A minibinder for a STAS/SEC14 domain-containing protein, round by round

The target is a STAS/SEC14 domain-containing protein from Ramlibacter sp.; the sequence shown may be one domain of it.

Target sequence: MDITMNAEPFRYSIERLGTHIEVRVTGNATLDEFVALIDAMAFETRKHRDRRALVNLLQVVNELKFTDHFQIGEEAARKLQNLDRLASIVPPDRITRTSEKVAQHKGMELRVFTDHAEALGWLIAV

Starting binder, a minibinder of 76 residues: SLRRKEMRIKEYLEIFEELLKDLQEENEEESEENDKEELKEIEEELEELLDEVEDDPTYKKYRKQFDFLKSKYKSK

The predicted pose of the binder on its target:
Amino acid sequence: MDITMNAEPFRYSIERLGTHIEVRVTGNATLDEFVALIDAMAFETRKHRDRRALVNLLQVVNELKFTDHFQIGEEAARKLQNLDRLASIVPPDRITRTSEKVAQHKGMELRVFTDHAEALGWLIAV
Amino acid sequence: SLRRKEMRIKEYLEIFEELLKDLQEENEEESEENDKEELKEIEEELEELLDEVEDDPTYKKYRKQFDFLKSKYKSK
Repeated sequence: MDITMNAEPFRYSIERLGTHIEVRVTGNATLDEFVALIDAMAFETRKHRDRRALVNLLQVVNELKFTDHFQIGEEAARKLQNLDRLASIVPPDRITRTSEKVAQHKGMELRVFTDHAEALGWLIAV
Repeated sequence: SLRRKEMRIKEYLEIFEELLKDLQEENEEESEENDKEELKEIEEELEELLDEVEDDPTYKKYRKQFDFLKSKYKSK
């Protein structure tokens, strides 16, 4: 109970909403788990021809470093090129821009937000 | 390999500069603190990489670029 209560499991769900998919993520996330999520998104979005995805990270706890964020940006850009736009939503006290900059440098339209309505507005704009 | 390390240093310097420019234009105190912490992490990583190649003159230009960026944006 004690040790497992301190390390909430990484979990995610994918919901298809007509205009986009929403991926809701909870728990403690390592770099490997984020990479696995990117793999799962790559498979799901290609299978269903999704072009726009929103990743809700408001309930995620992580201790990722600069090099981890850099790798996440690289993996997203490499594996999610099928998406027109990718938005992620993070708590305002944990926002970083490294993955966004890396992905954009490699040609992927990834943006990081702290407000769901702002993210959705950008994501589904024509 | 040497090519991978050089490419990584170049990529980190590009991200470092972009984040520094964002900080220069930041007007919100909460966003500024997150930006400074993020910049500190990349600065430390760049310092480690450049120390690993400090004896190789082909990397001298990247050390100069790093030092320039630090001095140009430090007073912000």

Structures and binding outcomes alike are computed here; none has been measured.

1. The first round makes two changes to the starting binder, R to F at position 8 and I to F at position 42. Together they likely make a far looser binder than the reference, which stays as it was. In the reference, R8 on helix 1 lies against the target's F70 and forms a salt bridge with its E74, while I42 on helix 2 packs against the target's F66. The altered binder is not placed reliably on the target, so its new contacts cannot be read. Phenylalanine has no charge to offer E74, which may contribute, but the two changes are not separated.

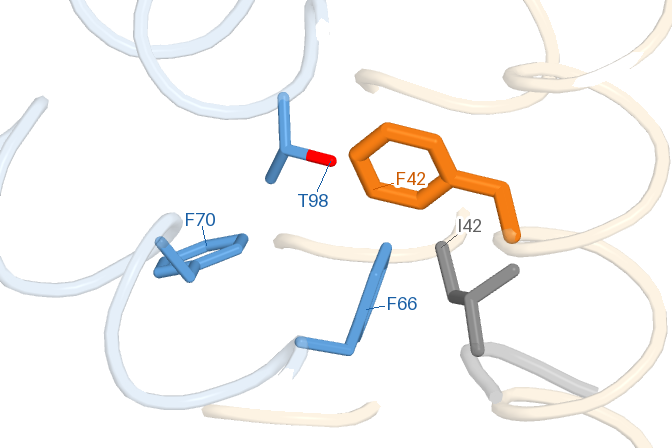
Close-up of I42F, with the old side chain gray, the new one orange and the target's F66, F70 and T98 blue. In every panel, a dashed line is a polar contact in that particular model; the text counts only contacts that most of the models share.

2. This round pairs Y to N at position 12 with E to I at position 45. Predicted binding is down sharply against the reference, and neither change is kept. Y12, on helix 1, rests on the target's F66 and F70; E45, on helix 2, packs on F66 and T67. Again the model gives no dependable placement for the altered binder. Asparagine is small and polar, with no aromatic ring to set against two phenylalanines, so Y12N is a plausible source of trouble, though E45I may share it.

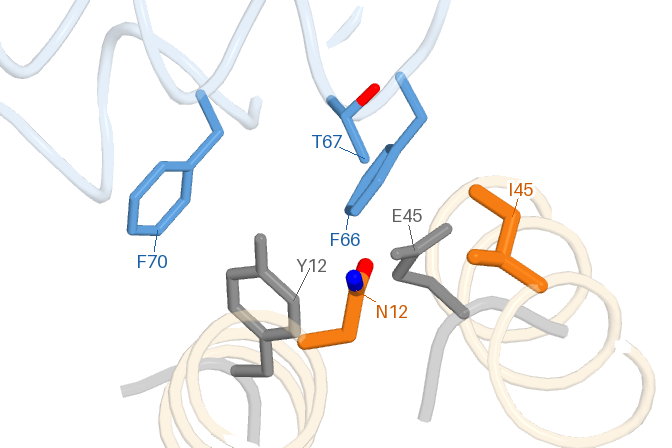
Close-up of Y12N and E45I, with the target's F66, T67 and F70.

3. Here a single change, E to K at position 54, reverses a charge in a loop of the binder. Predicted binding holds steady against the reference, and the change is not carried forward. Neither E54 nor K54 makes a lasting contact with the target. The likely reason is simply distance: a side chain that does not meet the target has little direct say in binding, even when its charge flips.

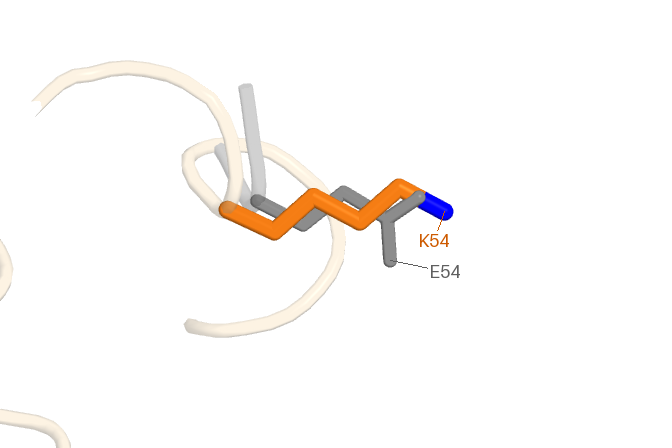
Close-up of E54K, with no target residue close enough to be drawn.

4. The change is E to D at position 18, on helix 1. It likely makes a tighter binder than the reference, and the design carrying D18 becomes the new reference. E18 packs on the target's K101. D18 keeps that contact and adds a hydrogen bond to the target's H105. Aspartate has the same negative charge as glutamate on a side chain one carbon shorter, and this compact acid seems to suit the spot beside a lysine and a histidine.

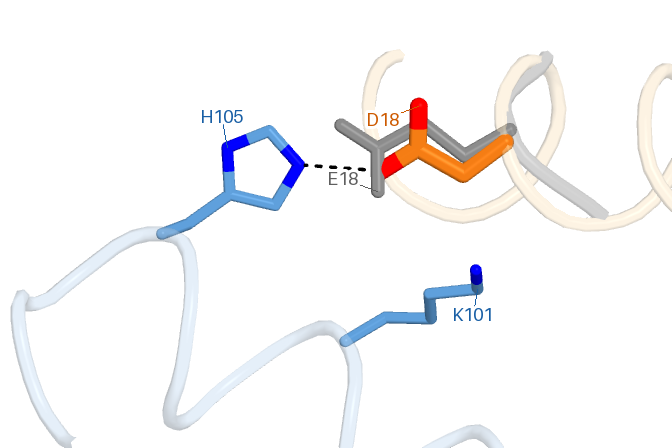
Close-up of E18D, with the target's K101 and H105.

5. Two hydrophobic side chains are trimmed together, L to A at position 19 and I to V at position 42. Predicted binding is down against the reference, which stands. L19, on helix 1, packs on the target's R97 and K101, whereas A19 makes only slight contact with K101. V42 still packs on F66. Elsewhere, E38 of the binder gains a salt bridge with K101 but loses its packing on T96 and its hydrogen bond to the backbone of R97. Lost hydrophobic surface at position 19 is a reasonable suspect, but V42 cannot be cleared.

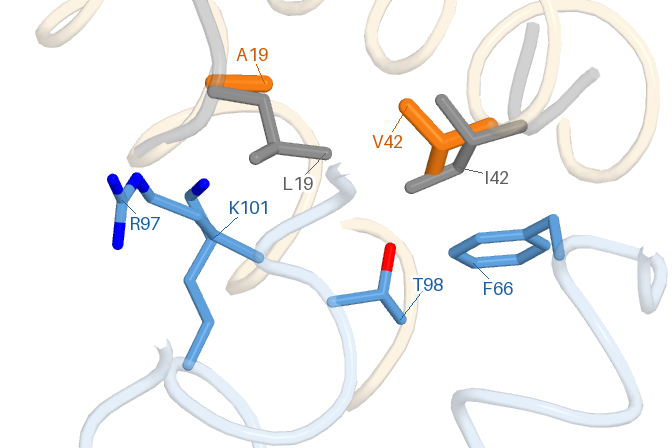
Close-up of L19A and I42V, with the target's F66, R97, T98 and K101.

6. This round puts R to M at position 8 together with Y to L at position 12. Predicted binding deteriorates greatly versus the reference, and both changes are dropped. The reference has R8 packed on the target's F70 and paired with the acid E74, and Y12 against F66 and F70. With M8 and L12, the model finds no trustworthy placement. Both newcomers are hydrophobic, but methionine cannot answer E74's charge and leucine has no aromatic ring. The pair does not show which loss matters more.

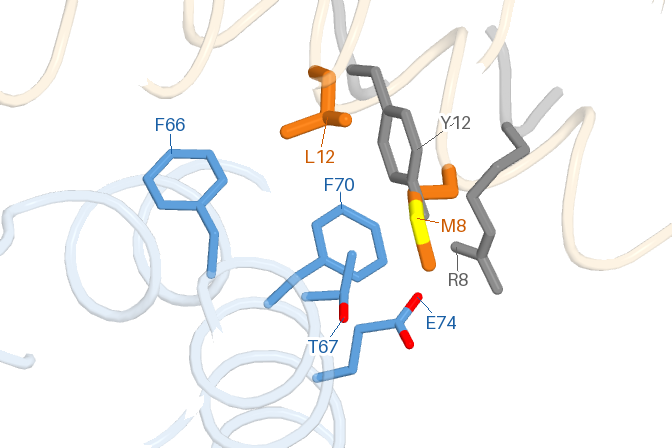
Close-up of R8M and Y12L, with the target's F66, T67, F70 and E74.

7. The changes are D to Y at position 22, on helix 1, and I to N at position 42, on helix 2. Together they likely make a looser binder than the reference, which remains in place. D22 forms a salt bridge with the target's K101; Y22 turns instead to R97, with packing and a hydrogen bond. N42 still touches F66, but as a polar side chain against an aromatic one. The binder's R8 also loses its packing on F70, and L19 its packing on K101. The lost salt bridge may count against the pair, though the two effects are not separable.

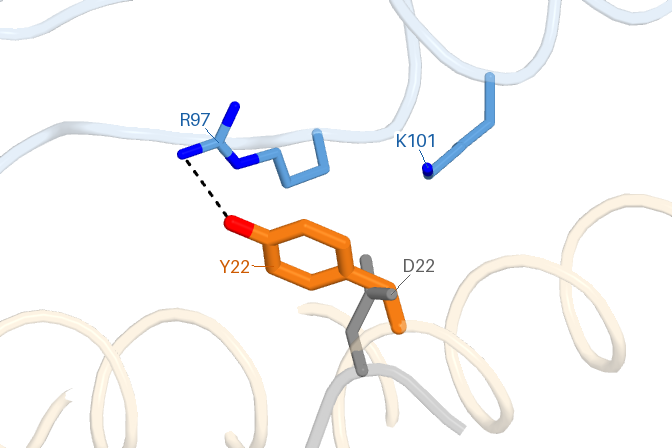
Close-up of D22Y, with the target's R97 and K101.

8. Two changes on helix 2 come together, D to Y at position 35 and L to I at position 49. Predicted binding is up against the reference, and the design with both becomes the new reference. D35 makes no steady contact with the target, while Y35 packs on R97 and hydrogen-bonds to it. Position 49 touches nothing on the target before or after. An aromatic ring sits well against arginine's flat, charged end group, so Y35 is the likelier contributor, but L49I was not tested apart from it.

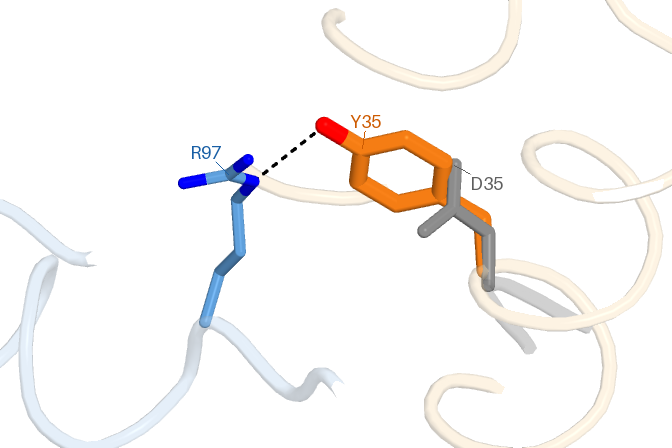
Close-up of D35Y, with the target's R97.

9. E to Q at position 41, on helix 2, removes a charge and barely alters the side chain's size. Predicted binding deteriorates versus the reference, and E41 is retained. E41 hydrogen-bonds to the backbone of the target's F66; Q41 has no steady contact. The binder's E38 also loses its hydrogen bonds to T98, while Y12 and I15 pick up extra packing on the target. The lost polar contacts probably outweigh that gain.

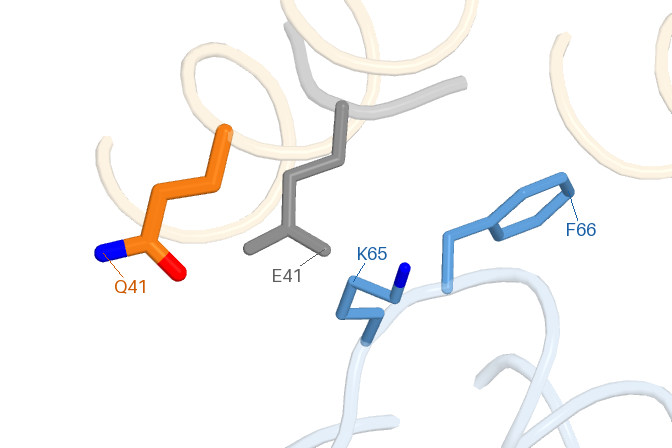
Close-up of E41Q, with the target's K65 and F66.

10. The change is E to D at position 45, on helix 2. It likely makes a looser binder than the reference, so E45 stays. E45 packs on the target's F66 and T67. D45 packs on K65 and F66 and gains a hydrogen bond to the backbone of F66, but it no longer meets T67. Elsewhere, the binder's Y35 loses its hydrogen bond to R97. The acid is the same but the side chain is shorter, and that lost reach may be what costs here.

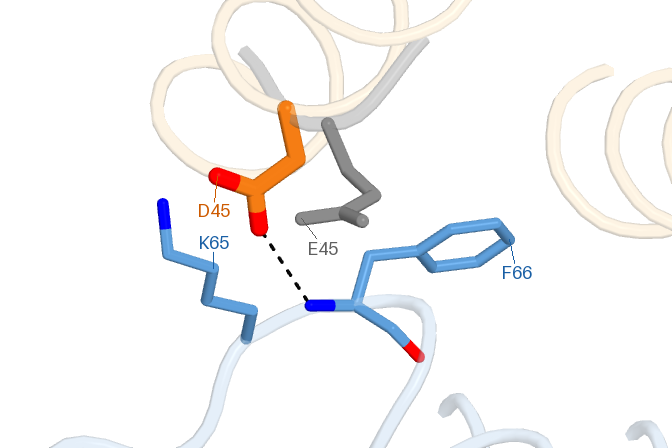
Close-up of E45D, the old binder laid onto the new pose, with the target's K65 and F66.

11. I to T at position 42 now stands alone. Predicted binding is down against the reference, and the change is not adopted. I42 and T42 both pack on the target's F66, so the contact survives in name. Threonine, however, is smaller and carries a hydroxyl group, and so offers F66 less hydrophobic surface, a likely part of the cost. The binder's L19 also loses K101, and Y35 its hydrogen bond to R97.

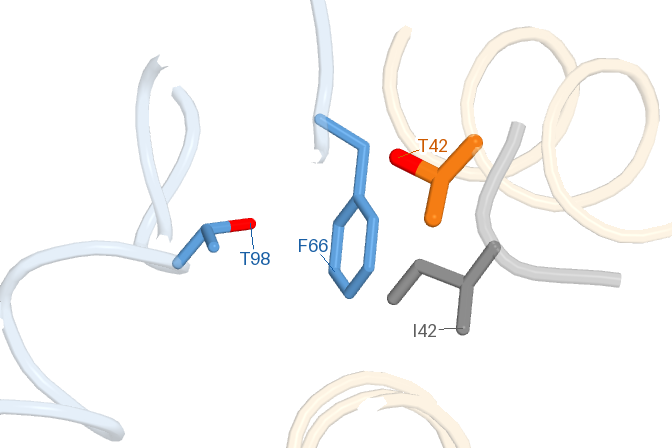
Close-up of I42T, with the target's F66 and T98.

12. The same position is changed from I to M, which keeps it hydrophobic but makes it longer and more flexible. Predicted binding deteriorates versus the reference, and I42 remains. M42 still packs on the target's F66. Around it, three of the binder's hydrogen bonds disappear: N34 to the backbone of P92, Y35 to R97, and E41 to the backbone of F66. Those losses are a plausible reason, since packing at position 42 itself persists.

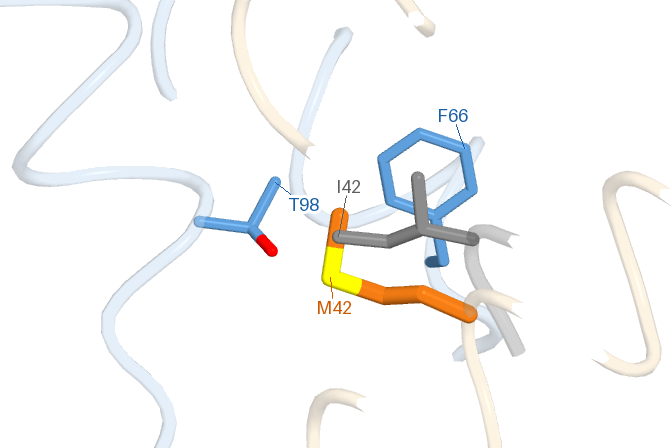
Close-up of I42M, with the target's F66 and T98.

13. This round combines E to Q at position 14, on helix 1, with Y to P at position 35, on helix 2. The pair likely makes a looser binder than the reference, which is kept. Q14 packs on the target's H105, where E14 had only a marginal contact. P35 has no steady contact, so both the packing and the hydrogen bond that Y35 gave R97 are gone. That loss is the likelier cause, though E14Q is not excluded.

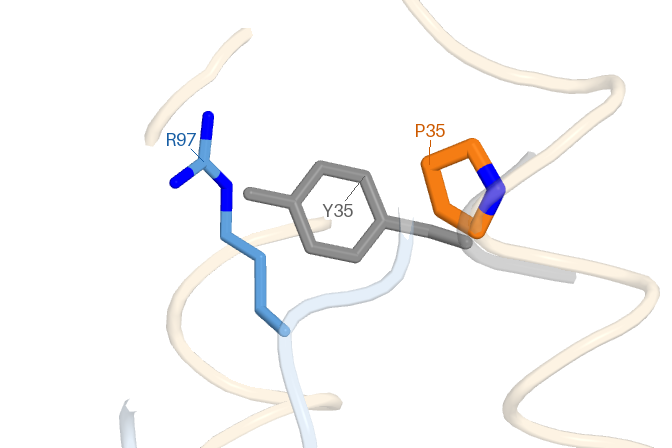
Close-up of Y35P, with the target's R97.

14. I to W at position 15 places a much larger side chain on helix 1. Predicted binding is down heavily against the reference, and the change is rejected. I15 packs on the target's F70, T98, K101 and V102; W15 keeps all four and adds F66. But the binder's D18 loses both K101 and H105, and N34 its hydrogen bond to the backbone of P92. The tryptophan is probably too bulky for its neighbours to keep their places.

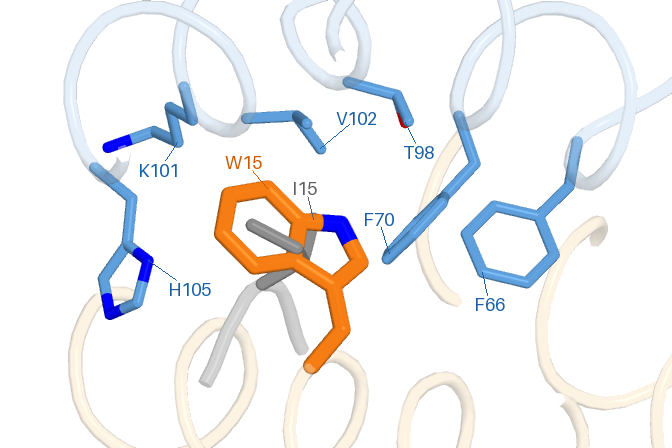
Close-up of I15W, with the target's F66, F70, T98, K101, V102 and H105.

15. D to E at position 18 restores the original residue there, alongside I to T at position 42. Predicted binding deteriorates versus the reference, and both changes are discarded. E18 matches D18's contacts, packing on the target's K101 and hydrogen-bonding to H105, and packs on H105 as well. T42 stays on F66. Nothing local to position 18 explains the drop; T42's smaller hydrophobic surface may, as it was also unfavorable alone.

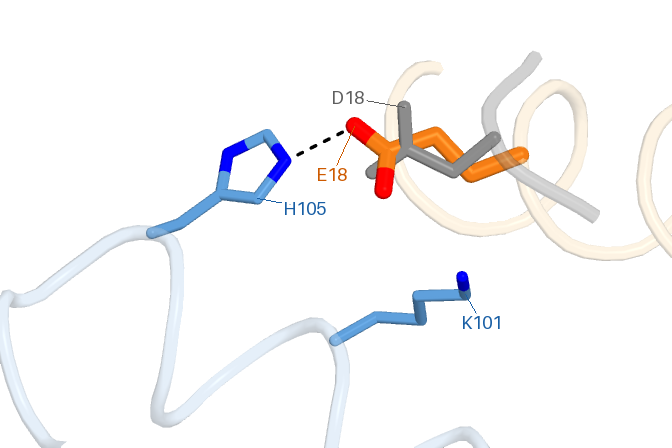
Close-up of D18E, with the target's K101 and H105.

16. Position 18 is changed again, this time from D to Y. The change likely makes a far looser binder than the reference, and D18 stays. Y18 packs on the target's K101 and H105 and hydrogen-bonds to H105, so by contacts alone it looks well placed. What it lacks is the negative charge beside K101, a probable reason for the fall. The binder's I15 also loses its packing on T98.

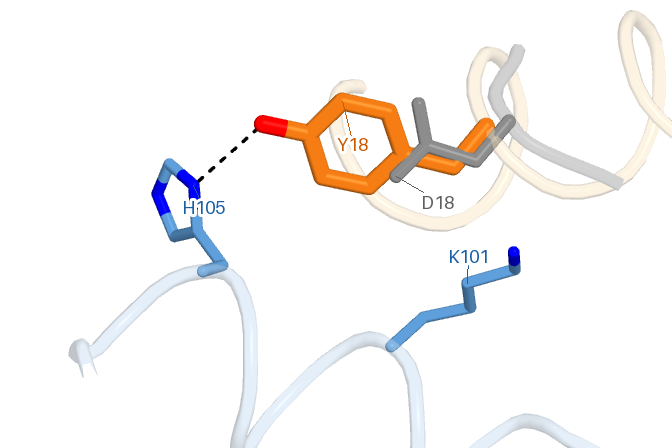
Close-up of D18Y, with the target's K101 and H105.

17. E to L at position 45 replaces an acid with a hydrophobic side chain of similar length. Predicted binding is down against the reference, and E45 is kept. L45 holds on to the target's F66 but drops T67, and the binder's I15 swaps T98 for F66. The missing T67 contact may matter; in any case, added hydrophobic character does not make up for the glutamate.

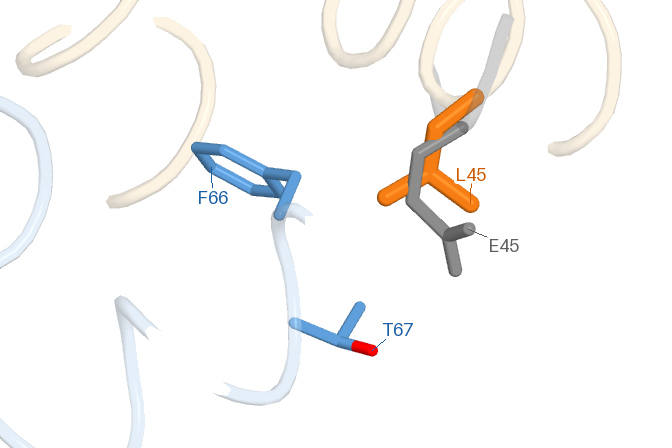
Close-up of E45L, with the target's F66 and T67.

18. The change is E to F at position 41. Predicted binding deteriorates versus the reference, which is unchanged. E41's hydrogen bond to the backbone of the target's F66 vanishes, and F41 finds no steady contact of its own. A phenylalanine side chain cannot hydrogen-bond as a carboxylate does, which probably explains much of the loss. Y35 of the binder also gives up its hydrogen bond to R97.

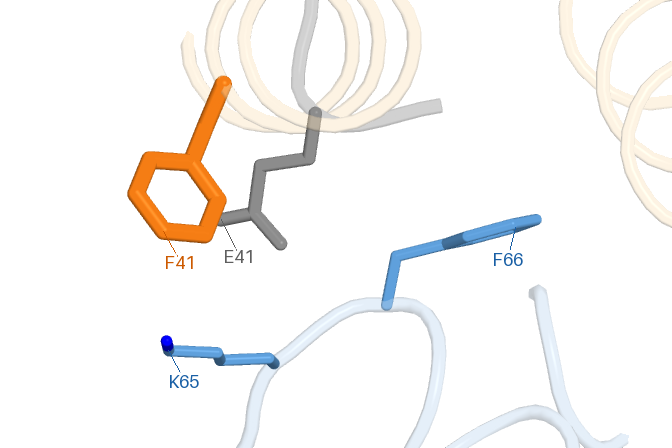
Close-up of E41F, with the target's K65 and F66.

19. Y to P at position 12 puts a proline within helix 1. It likely makes a far looser binder than the reference, and Y12 stays. P12 still packs on the target's F66 and F70, but the binder's R8 loses both F70 and its salt bridge with E74, and I15 loses T98. Proline disfavors the middle of a helix, so a disturbed helix 1 is the likely reason.

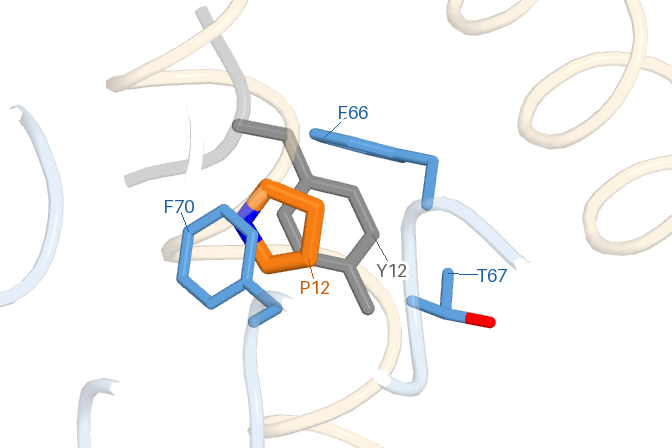
Close-up of Y12P, with the target's F66, T67 and F70.

The best design overall is the one set in round 8, carrying E18D, D35Y and L49I. It is predicted to bind better than the starting binder.

Final binder sequence: SLRRKEMRIKEYLEIFEDLLKDLQEENEEESEENYKEELKEIEEELEEILDEVEDDPTYKKYRKQFDFLKSKYKSK

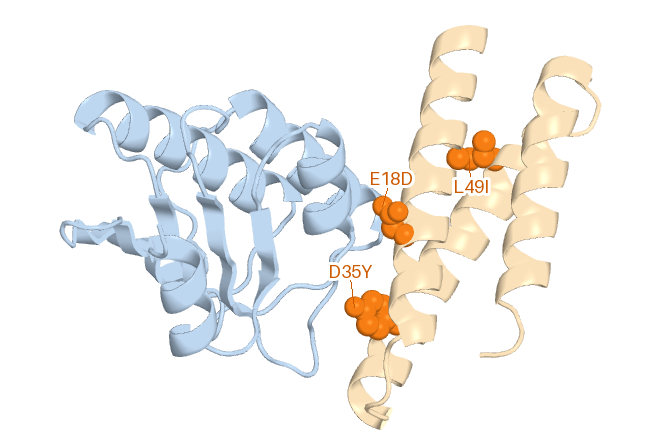
The whole final complex, target pale blue and binder pale orange, with the side chains that differ from the start as orange spheres.

What this target wants from a binder, as far as the predictions favor anything, is two helices that set hydrophobic and aromatic groups against its F66 and F70 and place acids beside its basic residues. On helix 1, position 12 favors tyrosine: asparagine, leucine and proline all came with large predicted losses, though only proline was tried alone. Position 15 favors a mid-sized hydrophobic residue such as isoleucine, and tryptophan is best avoided. Position 18 favors a compact acid, aspartate, near K101 and H105; its contacts alone do not predict success, since tyrosine made similar ones and fared badly. R8, facing E74, L19, against K101, and D22, paired with K101, look worth keeping, but they were changed only alongside other residues.

On helix 2, position 42 favors isoleucine against F66; threonine and methionine each lost ground alone. Positions 41 and 45 favor glutamate, the first for its hydrogen bond to the backbone of F66, the second for reaching both F66 and T67. Position 35 seems to favor tyrosine against R97, with the caution that it arrived with L49I and was removed with E14Q. The things to avoid are prolines within the helices, oversized side chains where neighbours are already well placed, and the loss of an acid that meets the target. Position 54, away from the interface, appears free to vary.